Student: The target is a DUF6922 domain-containing protein from Candidatus Woesebacteria.

Target sequence: MSNKQFPSGLQAVLWSKNLNDLDTDKDKNYIINQVLAFGFLEHLQWLFKTYPKEVVKKTFLNNPIRTYSVKSLDFIKLILFGKKQVDLDEKKYVQHSL

Starting antibody Fv: VH: QVQLVQSGAEVKKPGASVKVSCKASGFTILFNYIHWVRQAPGQRLEWMGWIDIIREDTIYDAKFQGRVTITRDTSASTAYMELSSLRSEDTAVYYCARSYSLDRGFDVWGQGTLVTVSS VL: DIVMTQSPDSLAVSLGERATINCKSSQSLYDEDLGKDLLAWYQQKPGQPPKLLIYWASSRESGVPDRFSGSGSGTDFTLTISSLQAEDVAVYYCKQDGIYSTFGGGTKVEIK

Computed backbone of the complex, before any changes:
Amino acid sequence: MSNKQFPSGLQAVLWSKNLNDLDTDKDKNYIINQVLAFGFLEHLQWLFKTYPKEVVKKTFLNNPIRTYSVKSLDFIKLILFGKKQVDLDEKKYVQHSL
Amino acid sequence: QVQLVQSGAEVKKPGASVKVSCKASGFTILFNYIHWVRQAPGQRLEWMGWIDIIREDTIYDAKFQGRVTITRDTSASTAYMELSSLRSEDTAVYYCARSYSLDRGFDVWGQGTLVTVSS
Amino acid sequence: DIVMTQSPDSLAVSLGERATINCKSSQSLYDEDLGKDLLAWYQQKPGQPPKLLIYWASSRESGVPDRFSGSGSGTDFTLTISSLQAEDVAVYYCKQDGIYSTFGGGTKVEIK
């Protein structure tokens, strides 16, 4: 298994741990969830290059985090599933705001 | 408009190779899989394999393993399928198709490329 | 390897009547993570590429008329055309989805 260096631009998205201390295998859930919730296009491209799309989907489905807006969740659902209407418990994903 | 446009028909002799191109327009293929499917005259559809475009990772059906190579050029938004050691039974229409994910079905198809293998 | 078996091989149905096509897989197609059966249905008219009708066994693809519906789970699946139209004359294929894909043998639907 080869360790791949993280582009420095990811530090703004992966703020809980220094990039030098991250491991793509051990920190998979953190990395995937953070990039899906907060990443821009270049971060998403890196994510899908780093992990197979099916791994990203499995992590998204099995390890939800409550950090999405309704719009950002819809966007990620389109990328992962090709549609917005997916059988999800959206309360586990959408961050409550007024 | 979203479409996949394939290269034109080919006539080949047994033992040769063929390489078919599949160009995407109206969408980015980076987050998608491109599949290849063939159909011999009057026969069922036969799945050959896929490529994960951004990763360049591939999976092939066992029937074609060792003869098929699927590649891509992300800057040209194009996937390729090369089939080597052609035989007359490889005469078929070859399709490329897109899926968002491996569970989602093939929602966009190319127009097909007829490959004829004859002596 | 998963074997996909369609029945019947061909079907003749009067205009406006119901057409029913069956598909059976040799293994369950249920995906526990997604909560869906990984089964798709395609329509293919002569000289044309296949067109996706149904994915996840019962989800209709955008732009597909309401008369097409998919049902079933596990290993047994059905495509129903509730009121056959002239433009529905085609060959219909089921397909197992996943890391590998397998098409059924097809069912030719004709006007009686």

Tutor: All the structures and outcomes here are computed predictions, with no lab measurement behind them.

Student: Numbering each chain sequentially, does light-chain L38G do anything to binding?

Tutor: Yes, it is predicted to strengthen it, and the change is kept. Neither side chain at this CDR-L1 position holds a steady target contact, so the effect is probably indirect. Heavy-chain F31 and Y100 gain packing on the target's I79 and F81 respectively, while heavy-chain S101 loses a hydrogen bond to the target's K57.

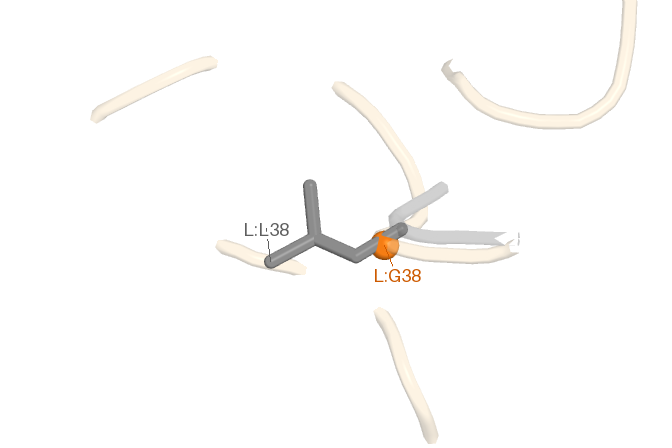
Light-chain L38G, with no target residue near enough to draw; close-ups show old side chains in gray, new ones in orange and target residues in blue. Throughout, dashed lines are the polar contacts of just the one model drawn; some don't hold up in repeat predictions, and the text doesn't count them.

Student: Is the binder improved by heavy-chain F31Y with light-chain K36L?

Tutor: It appears not; predicted binding is far worse, with no reliable pose. Heavy-chain F31, in CDR-H1, normally nestles against the target's L41, L44, Q45, F48 and I79, while light-chain K36 only grazes the target's D87. A hydroxyl may suit that mostly greasy patch poorly, but either change could be responsible.

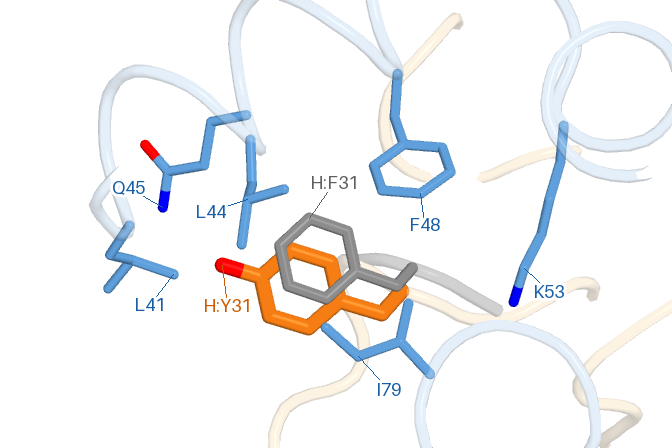
Heavy-chain F31Y laid onto the earlier pose, with target L41, L44, Q45, F48, K53 and I79.

Student: Does heavy-chain Y100N plus L102F bind more tightly than the best design so far?

Tutor: No, less tightly, by prediction. In CDR-H3, the new phenylalanine packs against the target's K57, L80 and F81, and both new residues hydrogen-bond to target backbone. But the old backbone bonds to the target's K53 and E54 disappear, as does heavy-chain D103's salt bridge to K57. Together, the changes seem to unsettle the loop.

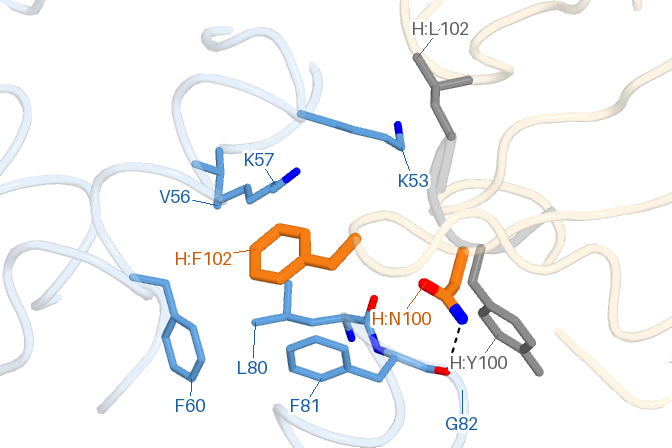
Heavy-chain Y100N and L102F, with target K53, K57, L80, F81 and neighbors.

Student: Does heavy-chain Y33R improve complementarity with the target?

Tutor: No, modelled binding worsens sharply. This CDR-H1 tyrosine lies against the target's K53 and hydrogen-bonds to E54. Arginine makes a salt bridge with E54 but gives up the K53 packing, and heavy-chain F31 and R55 lose contacts too. The ring seems worth more than the charge pair.

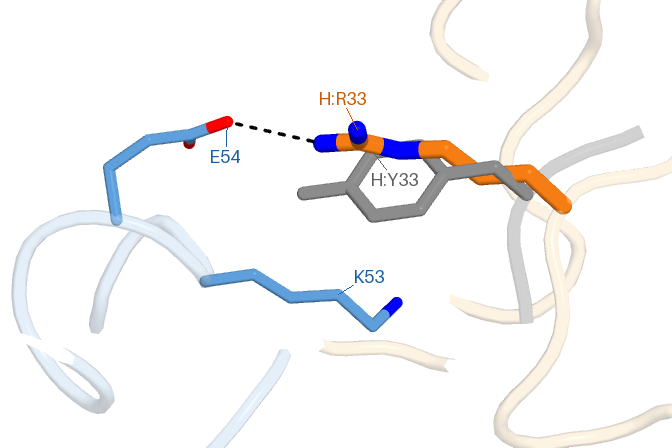
Heavy-chain Y33R, with target K53 and E54.

Student: What does light-chain L34E do to binding?

Tutor: It weakens it greatly in the prediction. The CDR-L1 leucine rests on the target's F81. Glutamate loses that hydrophobic contact and sits near the target's E54, where like charges probably repel.

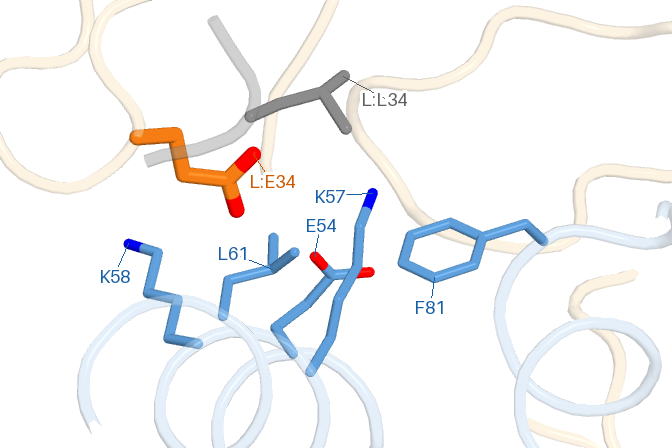
Light-chain L34E, with target E54, K57, K58, L61 and F81.

Student: Is the binder improved by light-chain K36Q with Y55F?

Tutor: It appears not; predicted binding hardly moves. Glutamine loses a marginal contact with the target's D87. At framework position 55, phenylalanine drops the hydrogen bond to the target's K83 but still packs against it, suggesting the hydroxyl is dispensable.

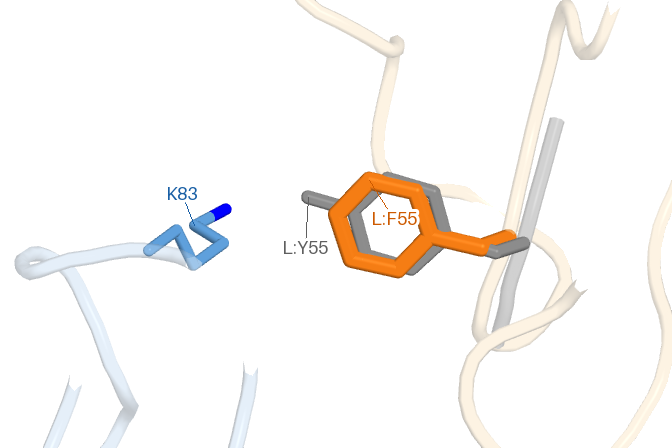
Light-chain Y55F, with target K83.

Student: Does the light-chain D33L variant bind more tightly?

Tutor: No, it is expected to bind less tightly. This CDR-L1 aspartate forms a salt bridge with the target's K58 and a hydrogen bond with N62. Leucine touches both and adds L61, but that packing apparently cannot replace the polar bonds.

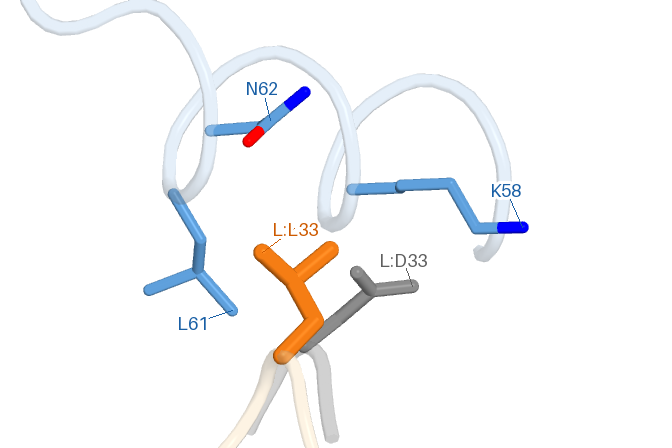
Light-chain D33L, with target K58, L61 and N62.

Student: Does heavy-chain I54W make a better fit?

Tutor: No, computed binding is far worse. The CDR-H2 isoleucine sits against the target's Q45, F48 and K49. Tryptophan keeps those contacts and adds hydrogen bonds, but neighboring heavy-chain R55 loses its packing on K49 and its bond to the target's T50 backbone. The bulky ring may displace it.

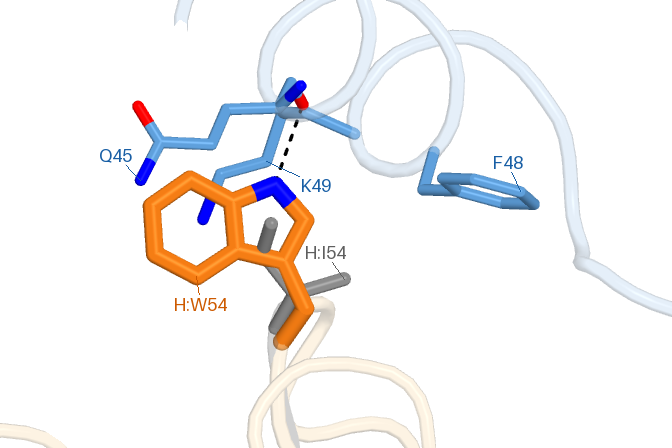
Heavy-chain I54W, with target Q45, F48 and K49.

Student: Does heavy-chain S101G affect binding at all?

Tutor: Yes, it is predicted to weaken it. This CDR-H3 serine only brushes the target's E54, K57 and L80, and glycine still brushes the first two. So small a difference in contacts doesn't explain the result.

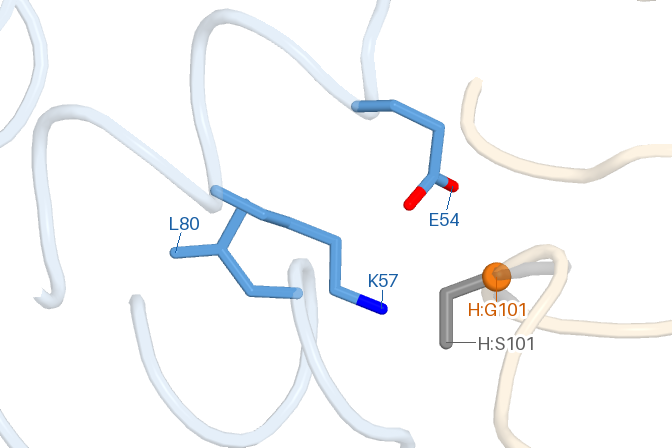
Heavy-chain S101G, with target E54, K57 and L80.

Student: Do heavy-chain I54H and light-chain L34V improve the binder?

Tutor: It appears not; predicted binding falls steeply, and no trustworthy pose emerges. Histidine puts a polar ring where isoleucine meets the target's F48, and valine shortens the side chain that reaches F81. Either could do the damage.

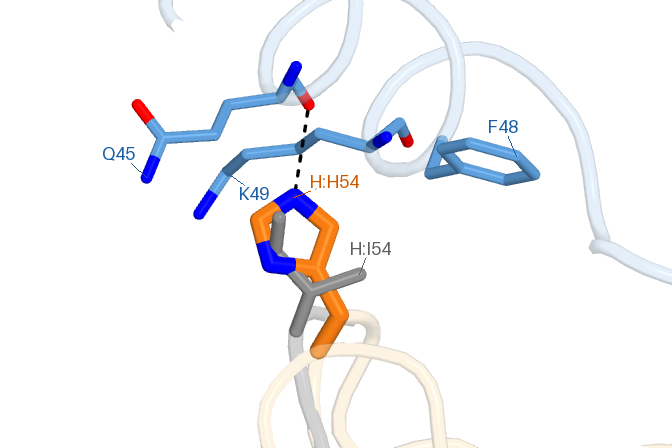
Heavy-chain I54H, with target Q45, F48 and K49.

Student: Does heavy-chain Y33F with S101G bind more tightly than the best design so far?

Tutor: No, about as tightly, as modelled. Phenylalanine keeps the packing on the target's K53 without the hydrogen bond to E54, and glycine again makes only glancing contacts. Since S101G alone is worse, Y33F seems to compensate, which suggests the ring matters more than its hydroxyl.

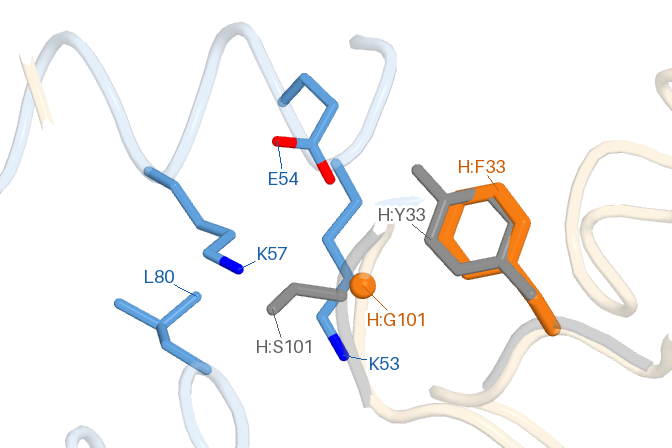
Heavy-chain Y33F and S101G, with target K53, E54, K57 and L80.

Student: Does heavy-chain S101D improve complementarity?

Tutor: No, predicted binding is much worse. Where serine barely reaches the target, aspartate forms a salt bridge with K57, but it also approaches the target's E54. Heavy-chain R104 ends up near the target's K83 as well. Those two like-charge pairs may outweigh the bridge.

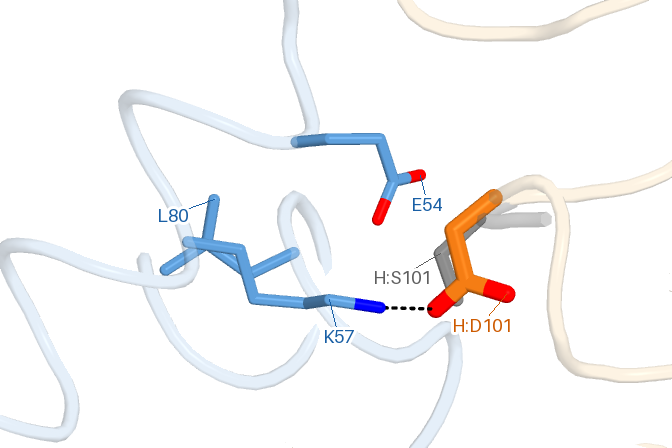
Heavy-chain S101D, with target E54, K57 and L80.

Student: What happens to binding with heavy-chain I54Y and S101Y?

Tutor: It is predicted to weaken greatly, leaving no dependable pose. Large rings replace both the isoleucine against the target's F48 and the small serine near K57. Crowding is plausible, though the two effects can't be separated.

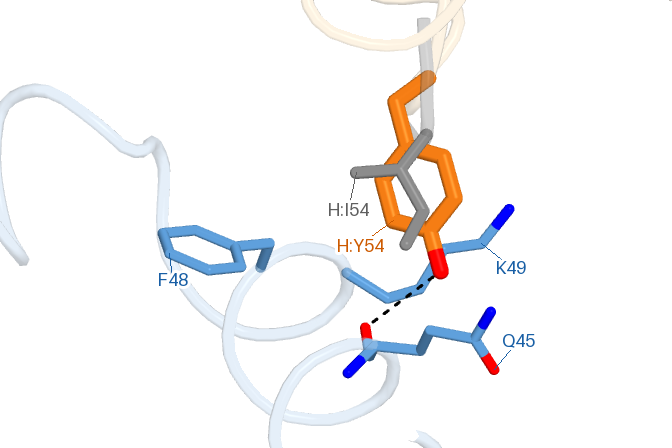
Heavy-chain I54Y, with target Q45, F48 and K49.

Student: Is the binder improved by light-chain Y55Q?

Tutor: It appears not; computed binding drops a long way. Glutamine loses both the packing and the hydrogen bond with the target's K83, and light-chain W56 comes off the target's F81. Phenylalanine is tolerated here alongside K36Q, so the aromatic ring is probably what counts.

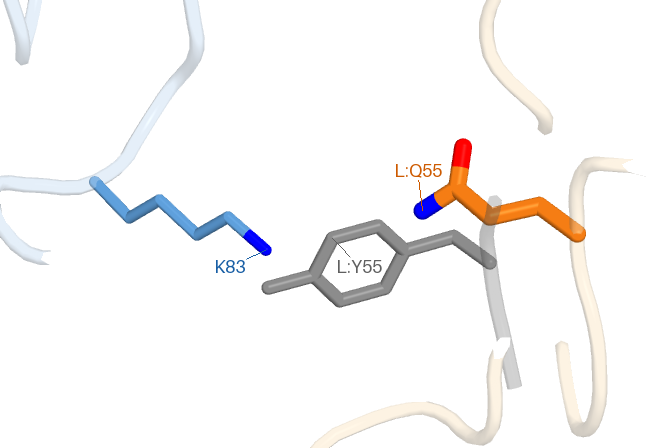
Light-chain Y55Q, with target K83.

Student: Does the heavy-chain R55Q variant bind more tightly?

Tutor: No, the prediction is looser binding. This CDR-H2 arginine hydrogen-bonds to the backbone of the target's K49 and T50 and lies along K49, Y51 and P52. Glutamine bonds to the F48 and K49 backbone instead and loses Y51, perhaps because it is too short.

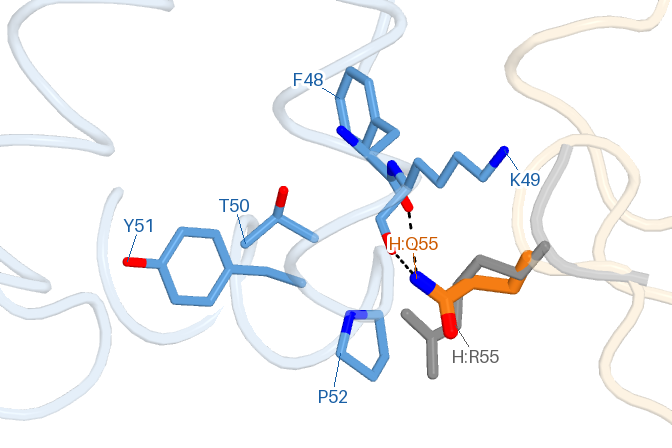
Heavy-chain R55Q, with target F48, K49, T50, Y51 and P52.

Student: Do heavy-chain I54A and light-chain D33H improve the fit?

Tutor: No, modelled binding worsens greatly. Alanine retains only the target's F48, losing Q45 and K49. Histidine keeps a hydrogen bond to the target's N62 but not the salt bridge to K58. Both losses may contribute.

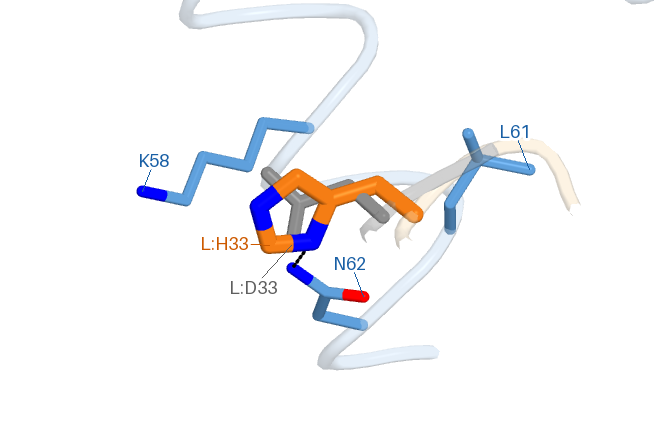
Light-chain D33H, with target K58, L61 and N62.

Student: Does heavy-chain R104T do anything to binding?

Tutor: Yes, it is predicted to strengthen it, and this becomes the best design so far. The CDR-H3 arginine hydrogen-bonds to the target's F81 backbone, whereas threonine only skims F81 and K83. Elsewhere, contacts come and go: light-chain D31 gains a salt bridge to the target's K58, for example, while light-chain D33 loses its bond to N62. Removing a long, positive side chain near the target's lysines may help.

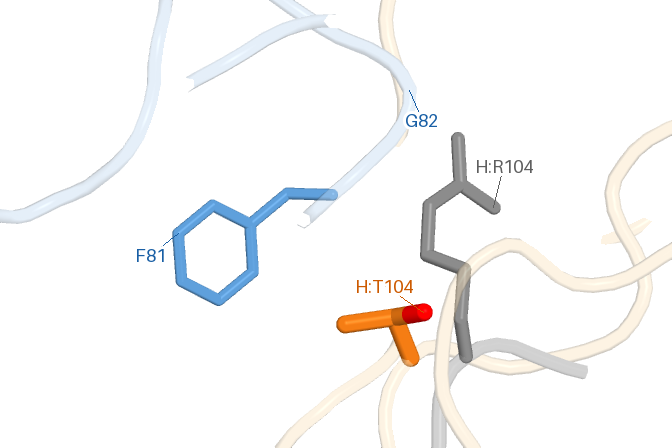
Heavy-chain R104T, with target F81 and G82.

Student: Is that design improved by heavy-chain N32D with F106L?

Tutor: It appears so in the prediction, and both are kept. Position 32 in CDR-H1 barely reaches the target's K53 before or after, and position 106 in CDR-H3 has no stable target contact. Heavy-chain F31 regains the target's Q45, heavy-chain S101 bonds to the L80 backbone and heavy-chain T104 packs on F81, though the new K58 bridge is among the losses. Aspartate may suit the nearby lysine, but neither change can be credited alone.

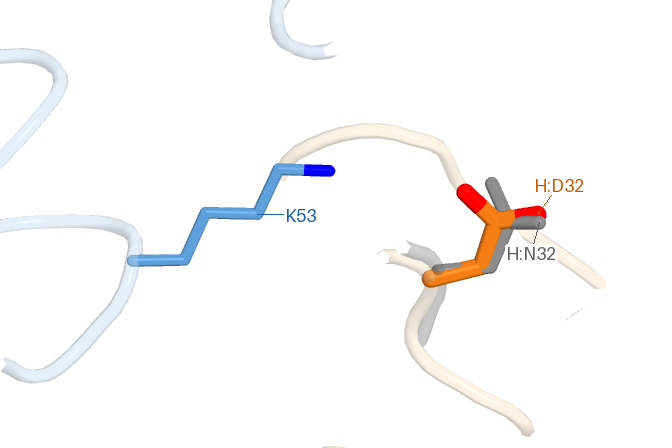
Heavy-chain N32D, with target K53.

Student: Which design is best overall?

Tutor: The one carrying light-chain L38G and heavy-chain N32D, R104T and F106L. Its predicted binding is far better than the starting design's, with a confidently modelled interface.

Final sequence: VH: QVQLVQSGAEVKKPGASVKVSCKASGFTILFDYIHWVRQAPGQRLEWMGWIDIIREDTIYDAKFQGRVTITRDTSASTAYMELSSLRSEDTAVYYCARSYSLDTGLDVWGQGTLVTVSS VL: DIVMTQSPDSLAVSLGERATINCKSSQSLYDEDLGKDGLAWYQQKPGQPPKLLIYWASSRESGVPDRFSGSGSGTDFTLTISSLQAEDVAVYYCKQDGIYSTFGGGTKVEIK

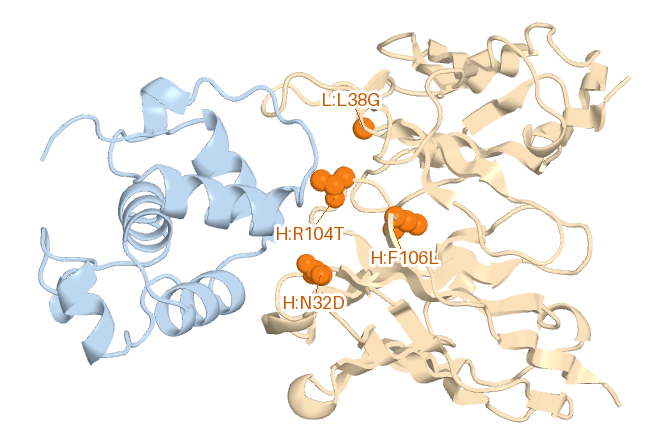
The final complex, with the target pale blue, the binder pale orange and the changed side chains as orange spheres.

Student: So what does this target want from a binder?

Tutor: The predictions favor keeping heavy-chain F31 and a medium-sized hydrophobic residue like heavy-chain I54 on the patch around the target's F48, with heavy-chain R55 reaching the K49 and T50 backbone. They favor aromatic rings at heavy-chain 33, against the target's K53, and at light-chain 55, which meets K83 early on and K84 in the final model. Light-chain 33 suits aspartate, near the target's K58 and N62, and light-chain 34 suits leucine, against F81 or, finally, L61.

In CDR-H3, they favor retaining Y100, S101, L102 and D103 along the target's K53, E54 and K57, with threonine at 104. They disfavor bulky rings at heavy-chain 54, new acidic side chains near the target's E54, and trading ring packing for a salt bridge. The gains all come from positions at or behind the edge of the interface, with the central side chains left in place.